# Editing a nanobody against a plant copper chaperone

The target is the cytochrome c oxidase copper chaperone from Mesangiospermae.

Target sequence: MGNAASVTSDAPDSAEEAGQAPAADTKPKKKICCACPDTKKLRDECIVQHGEDACGKWIEAHRQCLRAEGFKV

Starting nanobody, numbered sequentially along its chain: EVQLVESGGGLVQPGGSLTLSCAASGFTISYRLMAWYRQAPGKKRELVAGITDGGSTSYMDSVKGRFTISRDNAKNSVYLQMNSLRAEDTAVYYCAAVLDYEDGLEFYWGQGTLVTVSS

Computed backbone of the complex, before any changes:
């Protein structure tokens, strides 16, 4: 199951499924790609400047915000 | 299917210019970190330039002032303007998109476009 080309997780459906689970019949307010814009911005700016391996603090901060929004991360 | 297709590579003399294009399909780039990487023979793939969804850009030191990354969300495309090319810029250039999934970040890569800078 092609979860990710680079991460070998299950499938894109898993990410979409998780992003929609908290509101099964309600339009999601945000998809996982778009939730928590402040932490996403900081994470992405770190990644583009320093590479993913150097940005664990920002990656974890974004994951914590996503958990608060109801995503299973 | 998520795809990134690079084009615009070729043979150019030192001091010359090229514009690389990256057309995305199967997803929209509007919210995503996009980047150009390159890999020369026998070397590790390295980040050349990146651009966030908010338009913030970053460049490796050796290309600052010579390369410009840009995005056109309406055309779902990313560009790399390369000026003042040098022999050390010879590499296969890859477009990359960073997508968020619940089990982590995923990098999607194009197949690459070859840039050769040689007299």
């Amino acid at each position: 199951m092609g979860n990710a080309a680079s991460v070998t997780s299950d499938a894109p459906d898993s990410a979409e499924e998780a992003g929609q689970a908290p509101a099964a019949d309600t339009k999601p307010k945000k998809k996982i790609c778009c939730a928590c814009p402040d932490t996403k911005k900081l994470r992405d700016e770190c990644i583009v400047q320093h590479g993913e391996d150097a940005c664990g603090k920002w990656i974890e901060a974004h994951r914590q915000c996503l958990r608060a929004e109801g995503f299973k991360v | 299917e998520v795809q990134l297709v690079e084009s615009g590579g070729g043979l150019v003399q030192p001091g010359g210019s090229l514009t690389l294009s990256c057309a995305a399909s199967g997803f929209t780039i509007s919210y995503r970190l996009m980047a150009w990487y390159r890999q020369a023979p026998g070397k590790k793939r390295e980040l050349v330039a990146g651009i966030t969804d908010g338009g913030s850009t970053s460049y490796m030191d050796s290309v600052k002032g010579r390369f410009t990354i840009s995005r056109d969300n309406a055309k779902n495309s990313v560009y790399l303007q390369m000026n003042s090319l040098r022999a050390e810029d010879t590499a296969v250039y890859y477009c990359a998109a960073v997508l968020d999934y619940e089990d982590g970040l995923e990098f999607y890569w194009g197949q690459g476009t070859l840039v050769t800078v040689s007299s």

Every structure and binding outcome here is computed, and none is measured.

## Step 1

Q: The starting binder has no reliable pose from which to read contacts. Where does it stand after changing tyrosine 31 to isoleucine, arginine 32 to serine and glutamate 106 to tyrosine?

A: About level with the start in predicted binding. The pose remains uncertain, and the edits are not kept.

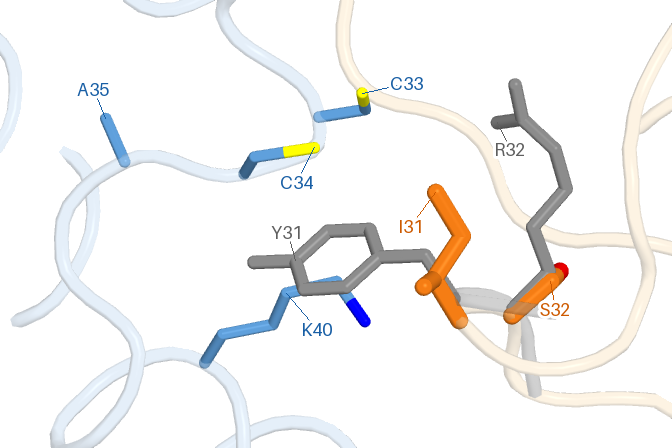
Tyrosine 31 to isoleucine and arginine 32 to serine near target Cys33, Cys34 and Lys40, with old side chains gray, new ones orange and target residues blue. Only one of the repeated predictions is pictured each time, with dashes for its possible hydrogen bonds; some don't hold up in repeat predictions, and the text doesn't count them.

## Step 2

Q: I'm considering a variant of the same unplaced binder: leucine 33 to asparagine, serine 58 to leucine and aspartate 103 to leucine. Should it bind better or worse?

A: Worse; predicted binding drops, so the start is retained. With no dependable pose and an edit in each binding loop (CDR1, CDR2 and CDR3), the cause is unclear.

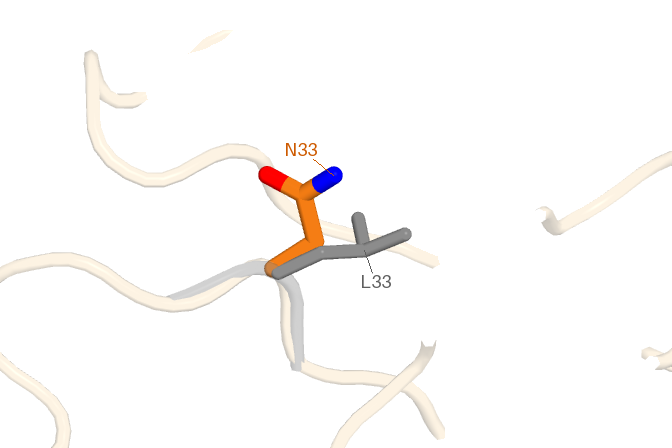
Leucine 33 to asparagine, with no target residue near enough to draw.

## Step 3

Q: The binder's Glu106, in CDR3, has no trustworthy contacts to go by. Does glutamate 106 to glutamine alone make the binder less effective?

A: No, it is predicted to be more effective, and this becomes the best design so far. A credible pose emerges, yet Gln106 makes no lasting contact with the target. The edit removes a negative charge while preserving size, but the contacts do not explain the gain.

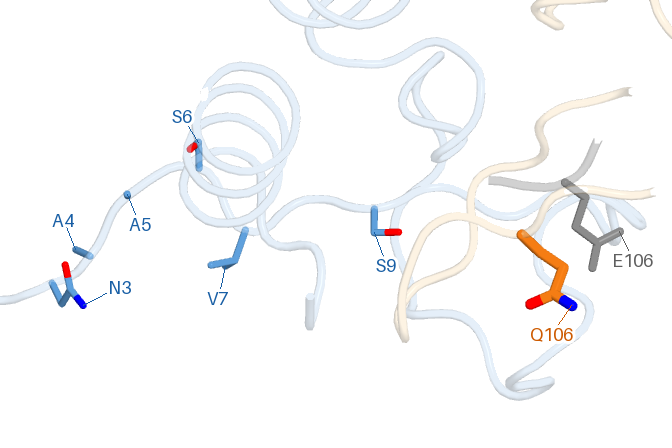
Glutamate 106 to glutamine, with target Asn3 through Val7 and Ser9.

## Step 4

Q: In CDR1, Tyr31 rests on target Cys33 and Cys34, Arg32 grazes target Cys33, and Leu33 lies against target Asp44, Ile47 and Val48. Where do tyrosine 31 to valine, arginine 32 to glutamine and leucine 33 to arginine leave the binder?

A: Behind the best design so far in predicted binding, and without a reliable pose. Losing the ring or pushing a charge against nonpolar helix residues could be responsible, but the effects cannot be separated.

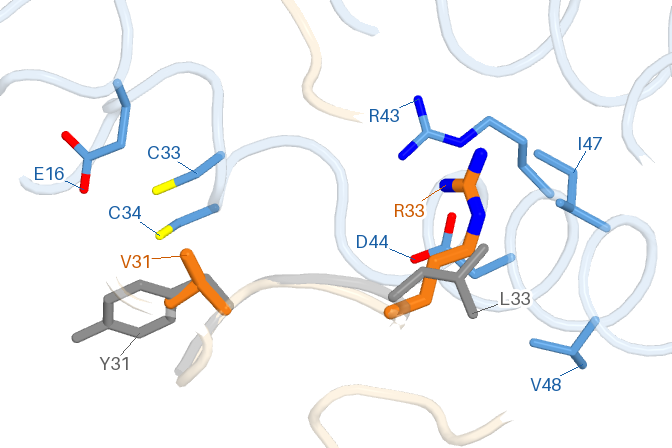
Leucine 33 to arginine and tyrosine 31 to valine, overlaid on the earlier pose near target Cys33, Cys34, Asp44, Ile47 and Val48.

## Step 5

Q: I'm weighing glutamate 102 to aspartate in CDR3, where the glutamate lies against target Ile32, Lys72 and Val73. Should binding improve or drop?

A: It is predicted to drop, and the pose becomes uncertain. Aspartate keeps the charge but is one carbon shorter, so reach may matter in this version of the binder.

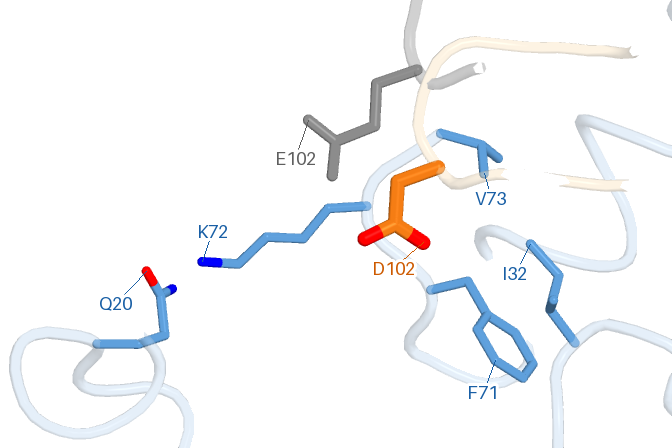
Glutamate 102 to aspartate near target Ile32, Lys72 and Val73.

## Step 6

Q: Binder Arg32, Gly50 and Tyr101 only brush target Cys33, Val48 and Ile32, respectively. Do arginine 32 to lysine, glycine 50 to threonine and tyrosine 101 to phenylalanine make the binder less effective?

A: Yes, less effective in the prediction, with no settled pose. Such light contacts do not reveal which edit is costly.

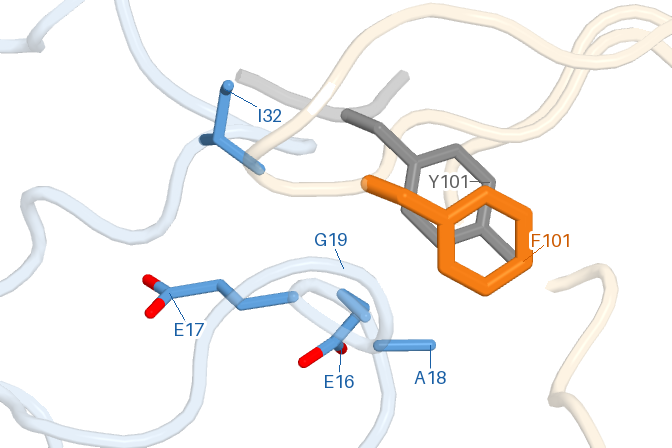
Tyrosine 101 to phenylalanine, overlaid on the earlier pose near target Glu16 through Gly19 and Ile32.

## Step 7

Q: Binder Arg32 grazes target Cys33, Ser58 in CDR2 rests on target Val48 and Gln49, and Glu102 meets target Ile32, Lys72 and Val73. Where does a variant with arginine 32 to serine, serine 58 to glycine and glutamate 102 to aspartate stand?

A: Far ahead in predicted binding, and all three edits are carried forward. Ser32 has no persistent contact, while Gly58 only skims target Val48 and Gln49, and Asp102 skims target Lys72 and Val73. The pose shifts, however: binder Thr52 now meets target Glu45, and the backbone of binder Thr57 hydrogen-bonds to target Gln49.

Glycine may let CDR2 settle closer to the helix, though no single edit can be credited. Asp102 is unfavorable alone in step 5, a reminder that a successful combination does not vouch for each of its parts.

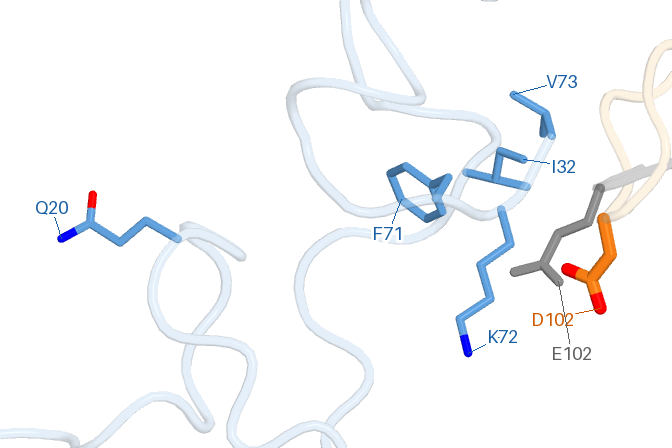
Glutamate 102 to aspartate, with target Ile32, Phe71, Lys72 and Val73.

## Step 8

Q: I'm deciding whether to order leucine 33 to tyrosine. This CDR1 leucine sits against target Asp44, Ile47 and Val48. Should the variant bind better or worse?

A: Far worse by prediction, and the binder can no longer be placed reliably. The larger ring probably overfills a spot on the helix that suits a compact, nonpolar side chain.

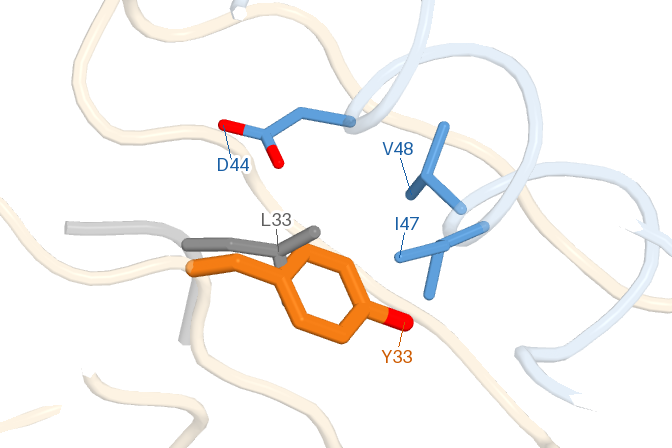
Leucine 33 to tyrosine beside target Asp44, Ile47 and Val48.

## Step 9

Q: Binder Tyr31 covers target Cys33 and Cys34, and its backbone hydrogen-bonds to target Lys40. Binder Ser56 hydrogen-bonds to target Glu45, and binder Phe107 leans on target Glu52. Do tyrosine 31 to isoleucine, serine 56 to threonine and phenylalanine 107 to methionine weaken the binder?

A: Yes, modelled binding is weaker. Ile31 keeps the backbone bond but loses Cys34, Thr56 touches Glu45 without a hydrogen bond, and Met107 still meets Glu52. Either loss could contribute.

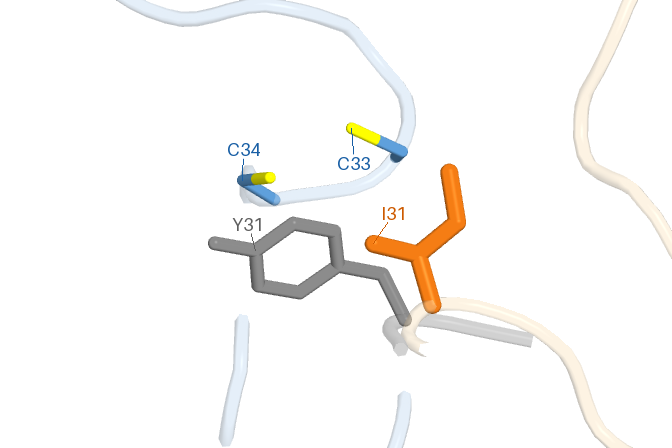
Tyrosine 31 to isoleucine beside target Cys33 and Cys34.

## Step 10

Q: In CDR3, Asp100 touches target Ile32 and forms a salt bridge with target Arg43. Where does aspartate 100 to phenylalanine stand against the best design so far?

A: Behind it in predicted binding. Phe100 lies against target Ile32, Arg43 and His62, but the wider contact apparently fails to repay the lost charge pairing.

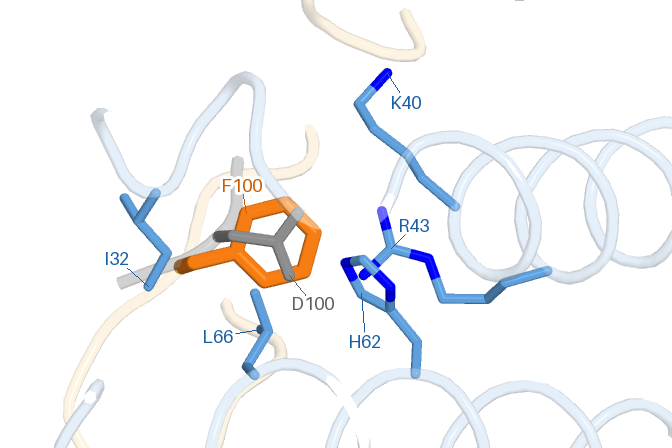
Aspartate 100 to phenylalanine among target Ile32, Arg43 and His62.

## Step 11

Q: I'm considering tyrosine 31 to methionine, replacing the binder's ring on target Cys33 and Cys34 with a flexible chain. Should I expect better or worse binding?

A: Worse; computed binding drops. Met31 keeps the backbone hydrogen bond to target Lys40 but rests on neither cysteine, suggesting that the ring's contact matters in its own right.

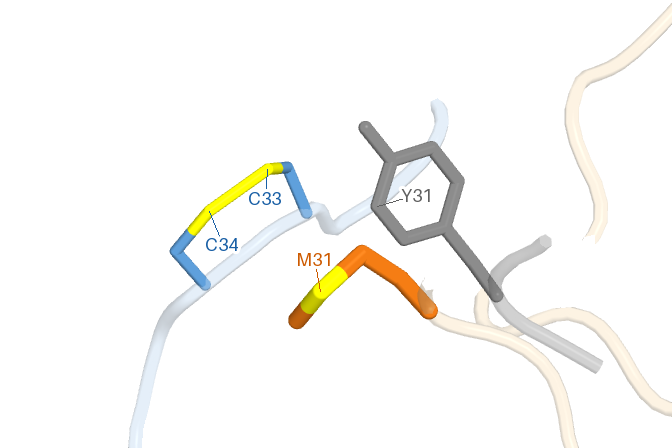
Tyrosine 31 to methionine beside target Cys33 and Cys34.

## Step 12

Q: Phe107 in CDR3 leans on target Glu52. Does phenylalanine 107 to lysine render the binder less effective?

A: No, it is predicted to be about equally effective, and phenylalanine stays. Lys107 forms a salt bridge with Glu52, which may only offset the lost ring contact and the cost of drawing charges away from water.

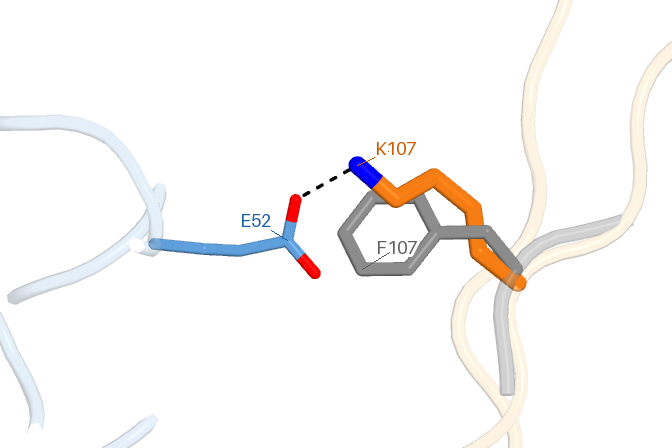
Phenylalanine 107 to lysine near target Glu52, with the earlier binder overlaid on the new pose.

## Step 13

Q: Binder Tyr31 contacts target Cys33 and Cys34 and, through its backbone, target Lys40. Where does tyrosine 31 to leucine place the design?

A: Behind the best design so far, according to the prediction. Leu31 retains only Cys33, and binder Leu105 also loses touch with target Ile59. Nonpolar character alone seems insufficient here; tyrosine's broad ring probably spans the cysteines better.

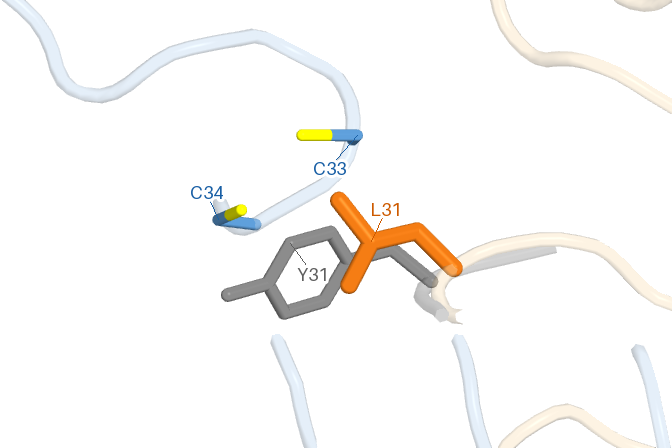
Tyrosine 31 to leucine beside target Cys33 and Cys34.

## Step 14

Q: I'm deciding whether to order glycine 58 to phenylalanine. This CDR2 glycine only skims target Val48 and Gln49. Should binding rise or fall?

A: It is predicted to fall sharply. Phe58 presses on target Glu45, Val48 and Gln49, but the pose shifts. Binder Thr52 loses Glu45 and Val48, and binder Thr57 loses its backbone bond to Gln49. The ring likely props the loop away from the helix.

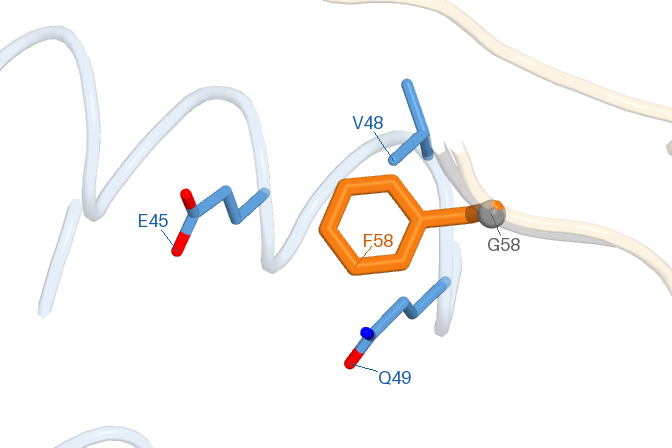
Glycine 58 to phenylalanine near target Glu45, Val48 and Gln49, with the earlier binder overlaid on the new pose.

## Step 15

Q: Leu105 in CDR3 sits against target Arg43 and Ile59. Does leucine 105 to tyrosine make the binder less effective?

A: No, predicted binding improves, and the edit is kept. Tyr105 gives up Arg43 but holds Ile59, and it both rests on and hydrogen-bonds to target Glu52. Elsewhere, binder Ser56 settles against target Glu45, and binder Asp102 gains a backbone-to-backbone hydrogen bond with target Val73. Tyrosine plausibly suits this mixed surface, offering a ring to the isoleucine and a hydroxyl to the glutamate.

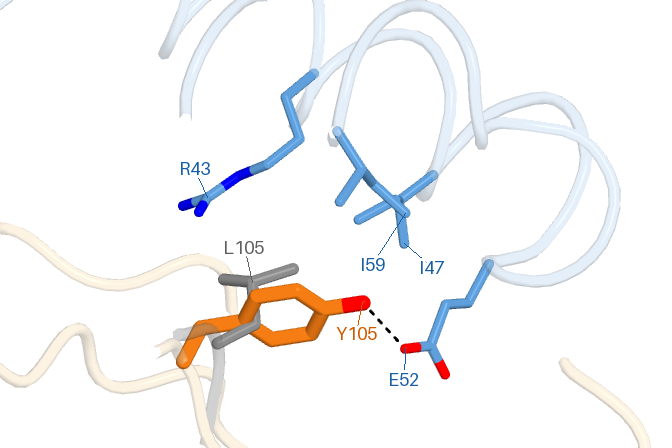
Leucine 105 to tyrosine among target Arg43, Ile47, Glu52 and Ile59.

## Step 16

Q: With Tyr105 in the binder, its Gly58 still just brushes target Val48 and Gln49. Where does glycine 58 to phenylalanine stand now?

A: Far behind the best design so far in modelled binding. Phe58 meets Val48 and Gln49, but binder Thr52 loses target Glu45 and Val48, and binder Ser56 loses its hydrogen bond to Glu45. Bulk here again appears to cost the neighboring residues their contacts.

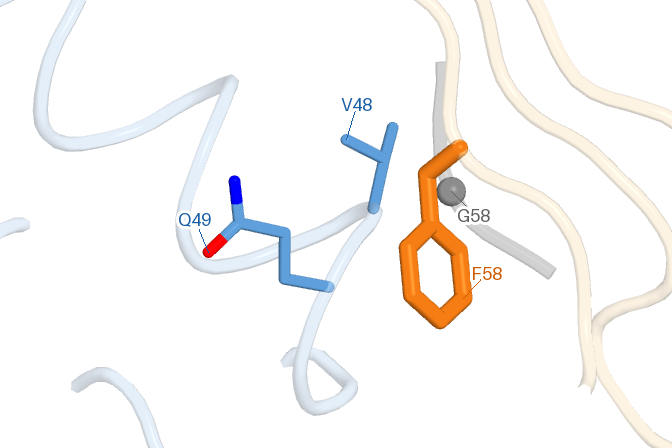
Glycine 58 to phenylalanine beside target Val48 and Gln49.

## Step 17

Q: I'm weighing aspartate 102 to isoleucine, where the binder's backbone hydrogen-bonds to that of target Val73. Should the variant bind better or worse?

A: Worse; expected binding drops, so aspartate stays. Ile102 loses the bond and only grazes target Ile32, Lys72 and Val73. A bulky nonpolar side chain may change how the loop sits, disturbing even a bond made by the backbone.

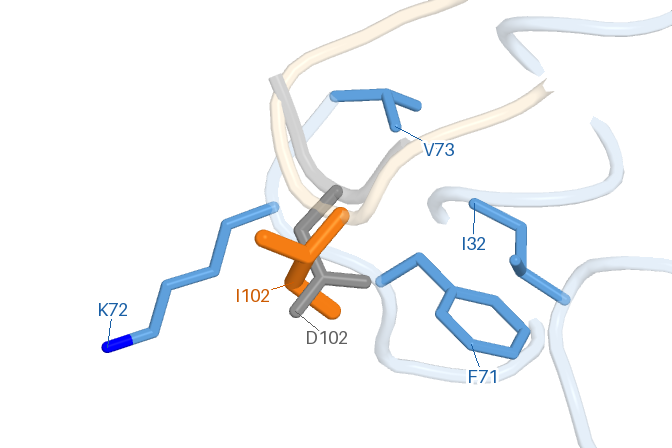
Aspartate 102 to isoleucine near target Ile32, Lys72 and Val73.

## The best design overall

The design from step 15 is predicted to bind far better than the start, with a confidently modelled interface. It carries arginine 32 to serine, serine 58 to glycine, glutamate 102 to aspartate, leucine 105 to tyrosine and glutamate 106 to glutamine.

Final sequence: EVQLVESGGGLVQPGGSLTLSCAASGFTISYSLMAWYRQAPGKKRELVAGITDGGSTGYMDSVKGRFTISRDNAKNSVYLQMNSLRAEDTAVYYCAAVLDYDDGYQFYWGQGTLVTVSS

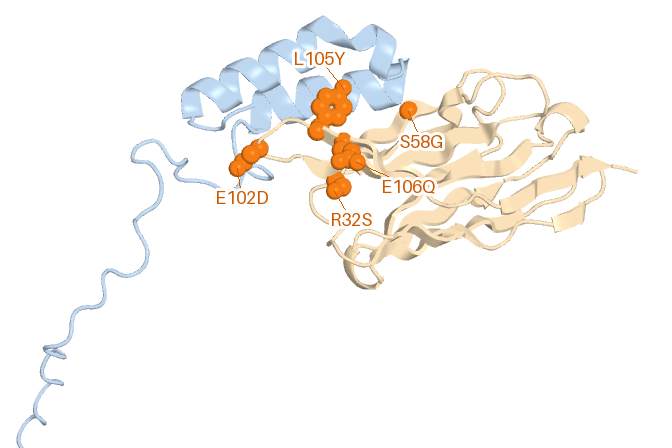
The final complex, with the target pale blue, the binder pale orange and side chains that differ from the start as orange spheres.

## What this target wants from a binder

In CDR1, the predictions favor tyrosine at 31 across target Cys33 and Cys34, and a compact leucine at 33 against target Asp44, Ile47 and Val48. The binder's framework Leu47 also meets Val48.

In CDR2, they favor a close approach to the helix, probably helped by glycine at 58. Binder Thr52 lies on target Asp44, Glu45 and Val48, while binder Ser56 and the Thr57 backbone hydrogen-bond to target Glu45 and Gln49, respectively. Binder Asp53 pairs with target Lys40, although it sits near the like charge of target Asp44.

In CDR3, they favor aspartate at 100 for target Arg43, a backbone bond from Asp102 to target Val73, and tyrosine at 105 for target Glu52 and Ile59. Glutamine is preferred to glutamate at 106 for unclear reasons, and 107 accepts phenylalanine or lysine.

The predictions argue against aliphatic replacements at binder position 31, isoleucine at 102, and large rings at 33, 58 or 100, where added bulk appears to disrupt the existing fit or charge pairing.